Reading a Helical Target Site: How Changes in a Small Binder Were Predicted to Matter

K128 is the residue to notice first on this target. It is a lysine with a positive charge, yet the nonpolar residues A129 and V132 lie close by in the sequence. A binder here has to satisfy a charge and cover a greasy surface at once. The target is an orphan protein from Pseudoalteromonas, and the sequence shown may be one domain of it.

Target sequence: MFKLFVFVCSVFILTACDKPQPEPQVKTEAKKRLPSEAFHAQASHLLNAINMGQGLASLTKESTALVEVSNALLDQFMQQHPQCTNYLTALNAALAELTSPALEKITSKQLSNLTLPKFNDPICYHAKAVLVHAVTIQVLSIKADKNELVLLVPKHEIISALAHYDQVKKSLSQKP

The binder is a 64-residue minibinder with two helices at the interface, joined by a loop. In the starting model, D28 in the binder's loop formed a salt bridge with target K128, while L24 on helix 1 covered K128, A129, V132 and H133. Farther along helix 1, L20 met target I106, T136 and V139. On helix 2, D41 hydrogen-bonded to target Y125, H133 and H164.

Starting binder: SEEVEKLKKVVETLKNVANLLSLLQSDDAEGIDDEEFAKEDREWLSSIRSLISSLEEEIASSSS

Computed backbone of the complex, before any changes:
Amino acid sequence: MFKLFVFVCSVFILTACDKPQPEPQVKTEAKKRLPSEAFHAQASHLLNAINMGQGLASLTKESTALVEVSNALLDQFMQQHPQCTNYLTALNAALAELTSPALEKITSKQLSNLTLPKFNDPICYHAKAVLVHAVTIQVLSIKADKNELVLLVPKHEIISALAHYDQVKKSLSQKP
Amino acid sequence: SEEVEKLKKVVETLKNVANLLSLLQSDDAEGIDDEEFAKEDREWLSSIRSLISSLEEEIASSSS
Repeated sequence: MFKLFVFVCSVFILTACDKPQPEPQVKTEAKKRLPSEAFHAQASHLLNAINMGQGLASLTKESTALVEVSNALLDQFMQQHPQCTNYLTALNAALAELTSPALEKITSKQLSNLTLPKFNDPICYHAKAVLVHAVTIQVLSIKADKNELVLLVPKHEIISALAHYDQVKKSLSQKP
Repeated sequence: SEEVEKLKKVVETLKNVANLLSLLQSDDAEGIDDEEFAKEDREWLSSIRSLISSLEEEIASSSS
């Protein structure tokens, strides 16, 4: 007898929420897109923000988001390319320390003191470059004055990041 | 002047950038055969360093 009550309540609730619109699309599922797709979207968005002349507060927000999707991309990448994990994990930790808000400068002495492991797979270089360029864009966006000469630098950094990203993307399985 | 101080901050930021980009020229890659990408990254770093030098000359000429 209780099964009939539960069944009737479920049918009512399903009827009220029963709007199956297996809809369009990828746009509706955007919050669950692959990290590689999220990186490309964020990089393109940041490039457009620069082209539209958006202010430093907006650029800081968007470049920080770019670093976040870069980290998610590298997580996906390392799952499929474990030969790069030792290097990329060490690099990511070093970059976080070098760009710490407590530090005013990134010096060549700090860089010479880094003891990063080695890698020998060319695809690891492309993942390295994606991360380095993304962090560089963030440093530019947070600390840059609105000098026109400096604004050309972030555009080139985004283009370089996307070039390396294309190689990283080609190396990924299309399935999570 | 205020303009000179802004240029000094731009130079400081660009030096931080050049130091980060120099990581792409490090010897942590063994047997890598991606010379085209490495060359482009190297040329770009050189362009950044040239921009730094030009701005430092402008700052020096404005320090009178």

All structures below, and all gains, losses and neutral results, are computational estimates, not measurements. Each mutant was built on the current lead, which at first was the starting binder.

1. The first mutant carried L21I/E30R/F37Y. No real difference from the lead was predicted, and the lead stayed as it was. On helix 1, L21 had touched target T136 and E157, but I21 held no steady contact. In the loop, E30 had met K118, whereas R30 made a backbone hydrogen bond to K128. On helix 2, F37 had rested on H126, A163, H164 and Q167, and Y37 moved to P122 and Y125 as the whole pose shifted. Tyrosine keeps an aromatic ring, which may be partly why the swap was tolerated.

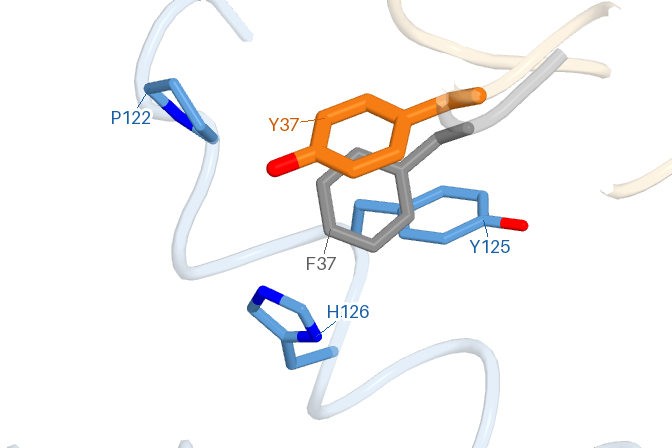
Close-up of F37Y with target residues P122, Y125 and H126, the old side chain in gray, the new one in orange and the target in blue. Throughout, dashed lines are the polar contacts of just the one model drawn; the description keeps to bonds found in a majority of the models.

2. Next came L7I/L24V/I32V. A predicted loss followed, and the lead was kept. L7 had no steady target contact before or after. On helix 1, V24 still reached A129 and V132 but lost K128 and H133. In the loop, I32 had covered F119, N120, D121 and P122, while V32 only grazed P122. Valine is smaller than leucine or isoleucine, so lost nonpolar coverage is a likely reason.

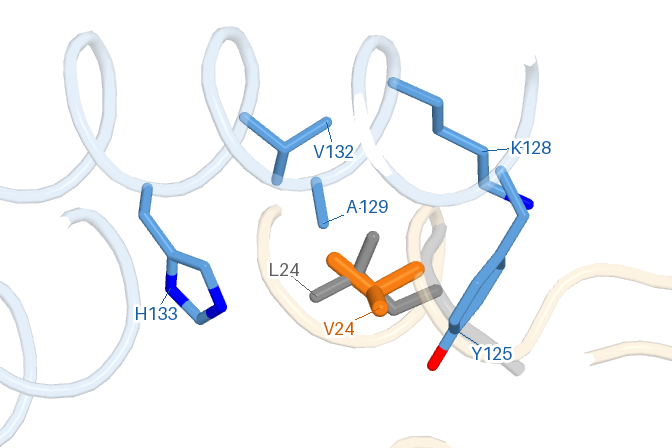
Close-up of L24V with target residues Y125, K128, A129, V132 and H133.

3. This mutant combined E12P/L21Y/L24Q, all on helix 1. The predicted effect was strongly negative, so none of it was kept. E12 had met target K105, and P12 met nothing steadily. Y21 turned to Y125, K128 and V132, and Q24 left A129, V132 and H133 for Y87, F119 and K128. The pose shifted as well. A polar glutamine probably suits the nonpolar part of this patch less well than leucine, though the three changes cannot be separated.

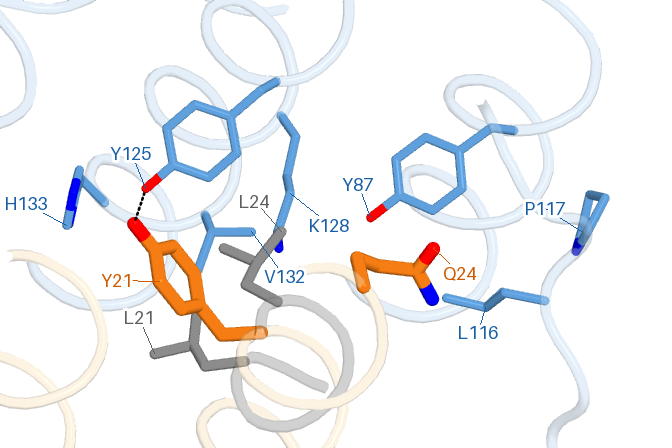
Close-up of L24Q and L21Y, the old binder laid onto the new pose, with target residues Y87, L116, P117, Y125, K128, V132 and H133.

4. L24Y/I32F/D41I changed helix 1, the loop and helix 2 together. A large loss was predicted, and the lead stood. Before the changes, L24 covered the K128 to H133 stretch, I32 sat against F119 to P122, and D41 hydrogen-bonded to Y125, H133 and H164. The model could not place the mutant reliably, so its new contacts cannot be read and no single change can be blamed.

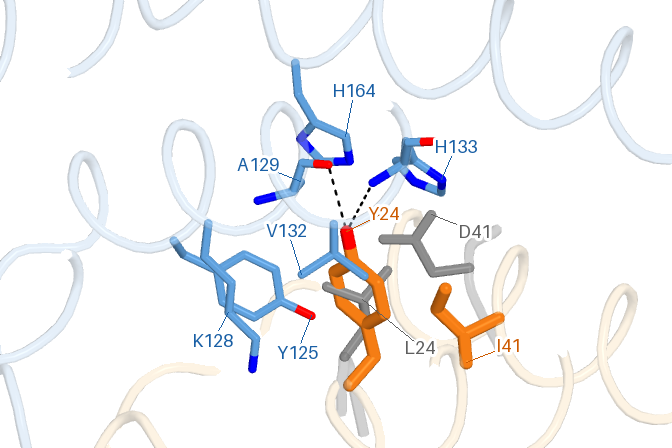
Close-up of L24Y and D41I with target residues Y125, K128, A129, V132, H133 and H164.

5. V10M/E30A/I32K was tried next. The predicted outcome was level with the lead, which did not change. On helix 1, V10 had touched target N147 and V150, and M10 kept V150. In the loop, A30 and K32 both lost steady contact with the target, and the hydrogen bond from D28 to Y87 disappeared too. The contacts do not explain why so much could be lost at so little predicted cost.

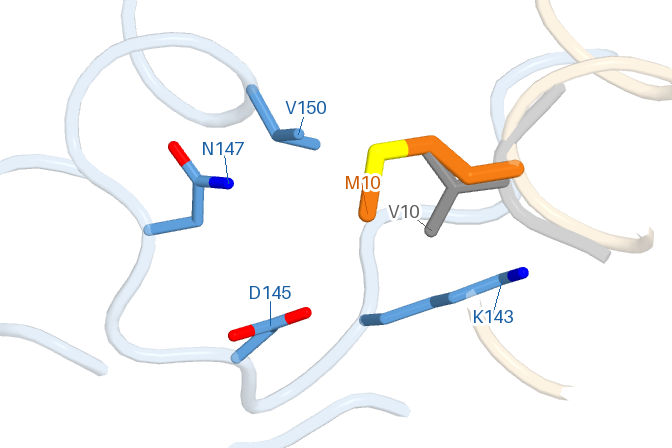
Close-up of V10M with target residues K143, D145, N147 and V150.

6. The changes here were E12Q/L20V/E30D. The prediction was a loss, and the lead was retained. On helix 1, Q12 no longer met K105, and V20 gave up I106, T136 and V139 for L98 and L111 in a shifted pose. In the loop, D30 kept the contacts E30 had made with K118 and F119. The shorter valine may have filled the site at position 20 less well, but E12Q could also have contributed.

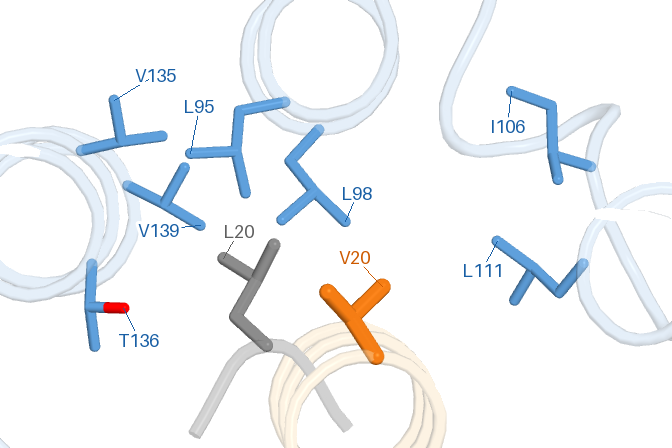
Close-up of L20V with target residues L95, L98, I106, L111, V135, T136 and V139.

7. Helix 1 then received L14I/L21F/L24F. A severe loss was predicted, and the lead was unchanged. I14 gained L140, and F21 exchanged T136 and E157 for V132. F24 abandoned A129, V132 and H133 for L91, L114 and L116, and the pose shifted. Phenylalanine is nonpolar like leucine but larger, so a poor fit in size is a reasonable suspicion.

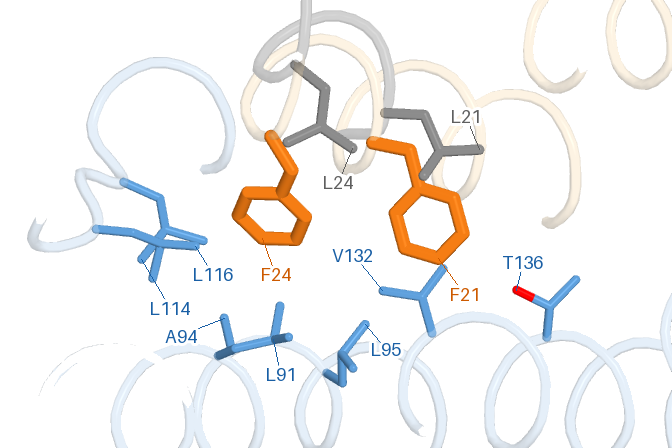
Close-up of L24F and L21F, the old binder laid onto the new pose, with target residues L91, A94, L95, L114, L116, V132 and T136.

8. K6Y/L21Y/L24E also fell entirely on helix 1. Again the predicted effect was heavily negative, and nothing was carried forward. Y6 gained contacts with K143 and A144, where K6 had only brushed D145. Y21 moved to K128 and V132, and E24 had no steady contact at all. Glutamate's charge is probably costly beside A129 and V132, even with K128 close by.

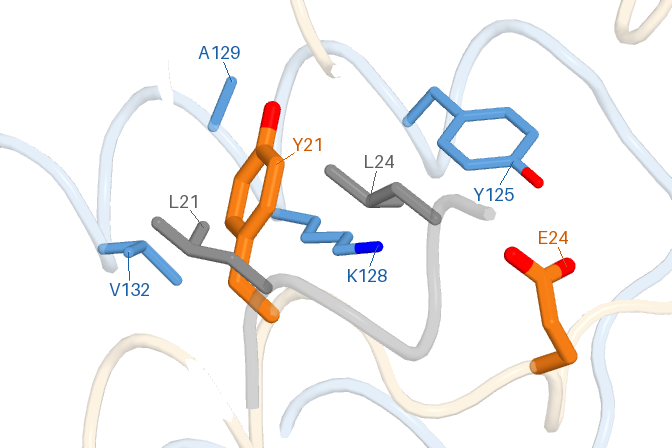
Close-up of L24E and L21Y, the old binder laid onto the new pose, with target residues Y125, K128, A129 and V132.

9. The mutant E12K/L23Q/E30K was compared with the same lead. It came out far behind in the prediction and was set aside. On helix 1, K12 traded K105 for E104. L23 had covered L111 and V132, while Q23 hydrogen-bonded to the backbone of L114 instead. In the loop, K30 lost its contact with K118. Putting a polar side chain where leucine had met nonpolar residues is one plausible cause.

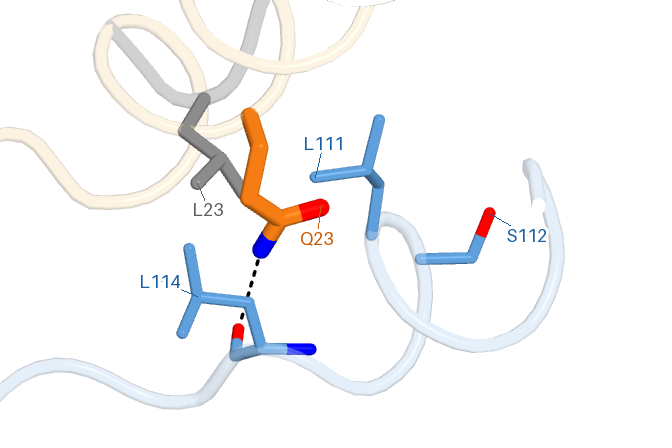
Close-up of L23Q, the old binder laid onto the new pose, with target residues L111, S112 and L114.

10. L23K/D28G/I32K followed. The prediction was a large loss, leaving the lead in place. On helix 1, K23 exchanged L111 and V132 for L114. In the loop, G28 kept its backbone bond with F119 but lost the salt bridge with K128 and the contact with Y87, and K32 touched nothing steadily. A charged lysine at position 23 probably suits these leucines poorly, though the other two changes may share the blame.

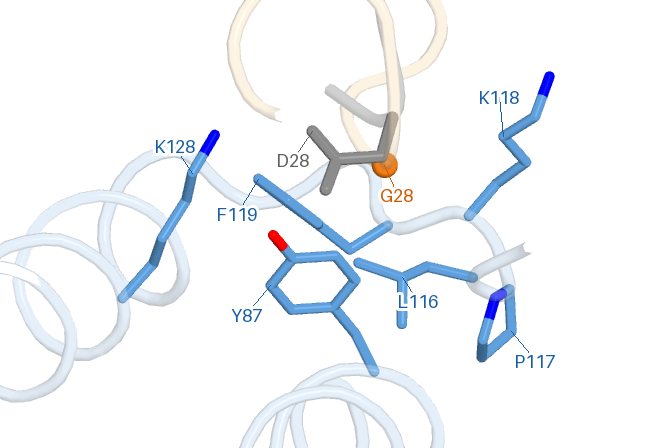
Close-up of D28G with target residues Y87, L116, P117, K118, F119 and K128.

11. K6Y/D28I/D41Y touched helix 1, the loop and helix 2. A steep predicted loss resulted, and the lead held. Y6 hydrogen-bonded to the backbone of K143. I28 kept F119 but lost Y87 and the salt bridge with K128. Y41 lay against Y125 and K128, without the hydrogen bonds D41 had made to H133 and H164. Losing the acid at position 41 may have hurt, since those histidines can pair with it.

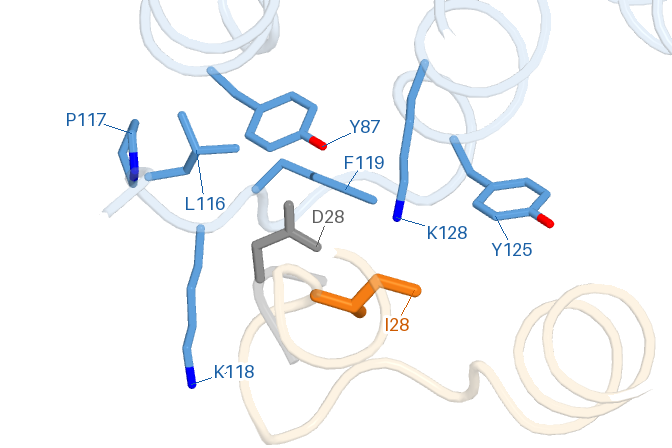
Close-up of D28I with target residues Y87, L116, P117, K118, F119, Y125 and K128.

12. Next were V10Q/N16S on helix 1 and S50A on helix 2. This was a predicted gain, and all three changes entered the current lead. Q10 hydrogen-bonded to the backbone of N147 and touched L149. S16 kept the asparagine's hydrogen bond to the backbone of I106, while position 50 had no steady contact either way. Glutamine's ability to hydrogen-bond, which valine's side chain lacks, may have helped, but the changes were not tested apart.

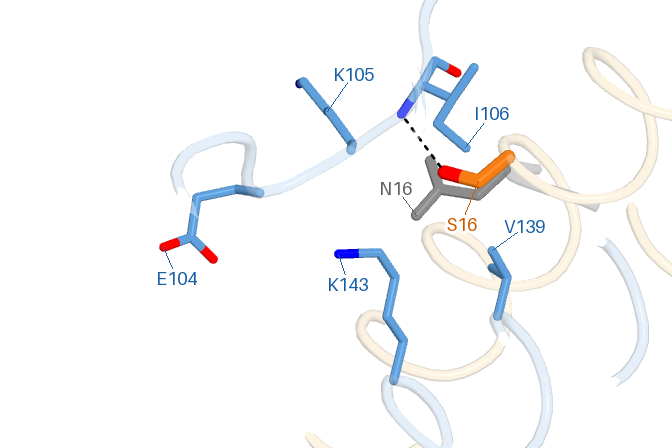
Close-up of N16S with target residues E104, K105, I106, V139 and K143.

13. Onto that lead went A29G in the loop and A38V/D41E on helix 2. The predicted effect was positive, and these three changes were carried forward too. G29 only skimmed F119, which A29 had covered. V38 settled against Y125, and E41 kept the hydrogen bonds to H133 and H164 while losing the one to Y125. Glutamate retains aspartate's negative charge, which probably matters beside the two histidines.

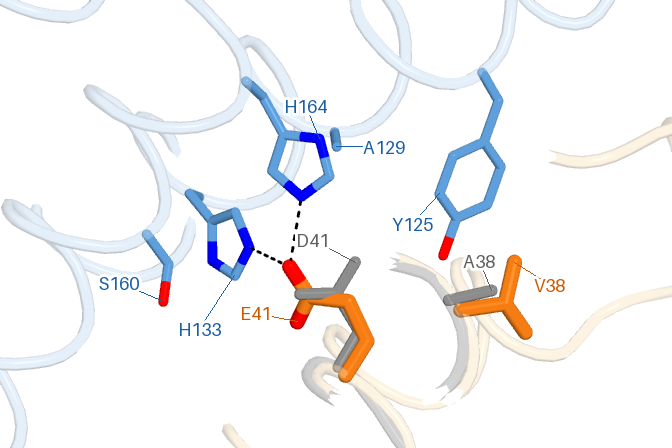
Close-up of D41E and A38V with target residues Y125, A129, H133, S160 and H164.

14. K6R/V17A/L23I, all on helix 1, came next. The prediction showed no clear change, so the lead stayed put. R6 remained at the edge of D145 and N147. A17 kept L140 but lost T136. I23 held L111 and V132, added L114, and kept its backbone bond to K128. Each change preserved the charge or nonpolar character of its position, which fits the mild result.

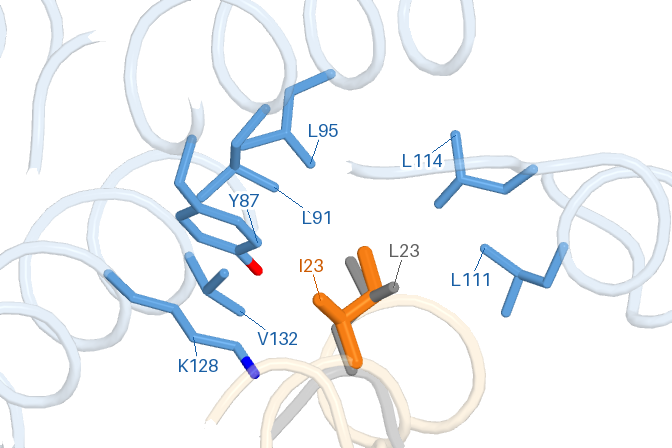
Close-up of L23I with target residues Y87, L91, L95, L111, L114, K128 and V132.

15. The following mutant had K6E/L20V on helix 1 and D34Y in the loop. A loss was predicted, and the lead was kept. E6 placed a negative charge near the negative D145. V20 held T136 but lost I106 and V139. Y34 gave up D34's hydrogen bond to H126 and moved to P122. Repulsion between like charges at position 6 is one likely contributor among three.

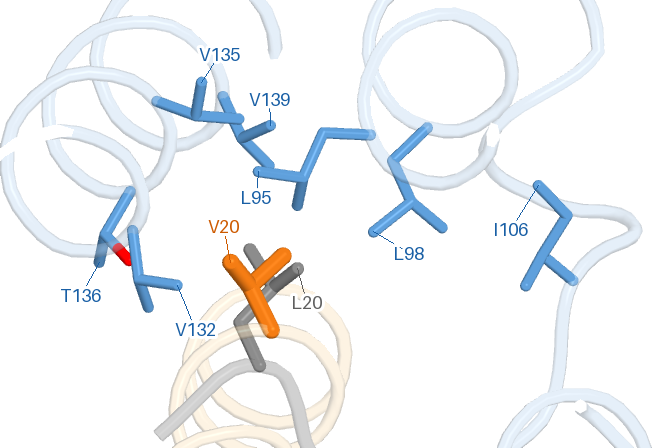
Close-up of L20V with target residues L95, L98, I106, V132, V135, T136 and V139.

16. D28Y/G29F in the loop was joined by F37N on helix 2. The predicted result was a draw, and the lead was not replaced. Y28 lost the salt bridge with K128 and the contact with Y87, but met F119 and Y125. F29 gained K118, F119 and N120. N37 kept H126 and H164 and lost A163 and Q167. New aromatic contacts in the loop may have offset the lost charge pairing.

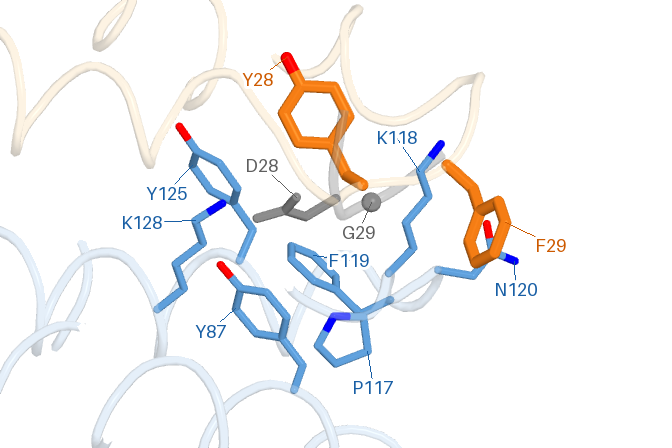
Close-up of D28Y and G29F with target residues Y87, P117, K118, F119, N120, Y125 and K128.

The best design overall was therefore the mutant from paragraph 13, which carries V10Q/N16S/A29G/A38V/D41E/S50A relative to the start. It was a predicted gain over the starting binder, with a confidently modelled interface. Whether it binds in reality is unknown.

Final binder: SEEVEKLKKQVETLKSVANLLSLLQSDDGEGIDDEEFVKEEREWLSSIRALISSLEEEIASSSS

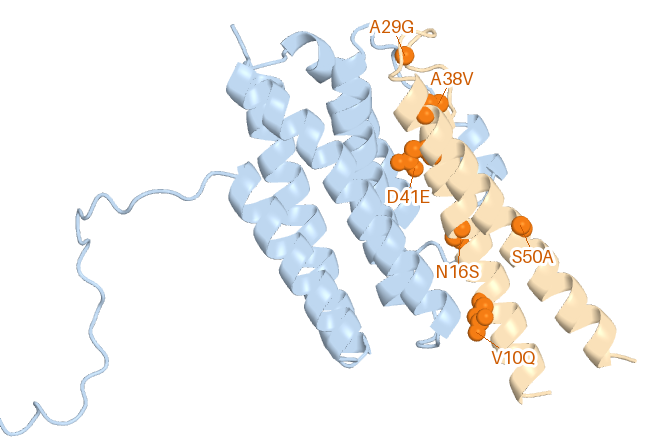
The whole final complex, with the target in pale blue, the binder in pale orange, and the side chains that differ from the start as orange spheres.

What does this target want from a binder? The predictions favor leucine at position 24, against A129, V132 and H133. Valine, glutamine, tyrosine, phenylalanine and glutamate there all appeared in mutants that lost, though always beside other changes. Position 23 seems to need a nonpolar side chain facing L111 and V132: isoleucine was tolerated, while glutamine and lysine came with large losses. Leucine also looks preferable to valine at position 20, near I106, T136 and V139.

On helix 2, the predictions favor an acid at position 41, close to H133 and H164. Near D145, position 6 is better left positive than made negative. Position 12 is best left as glutamate facing K105, since every mutant that changed it lost, again in mixed company.

Other positions look more forgiving. Position 10 accepted methionine and glutamine, and position 37 accepted tyrosine and asparagine. In the loop, D28 pairs sensibly with K128, yet tyrosine there drew level when G29F came with it, so the acid is not proven essential. Lysine at position 32 appeared in both a neutral mutant and a badly losing one, so its effect remains open. Above all, avoid polar, charged or bulky aromatic side chains at position 24, and polar or charged ones at position 23.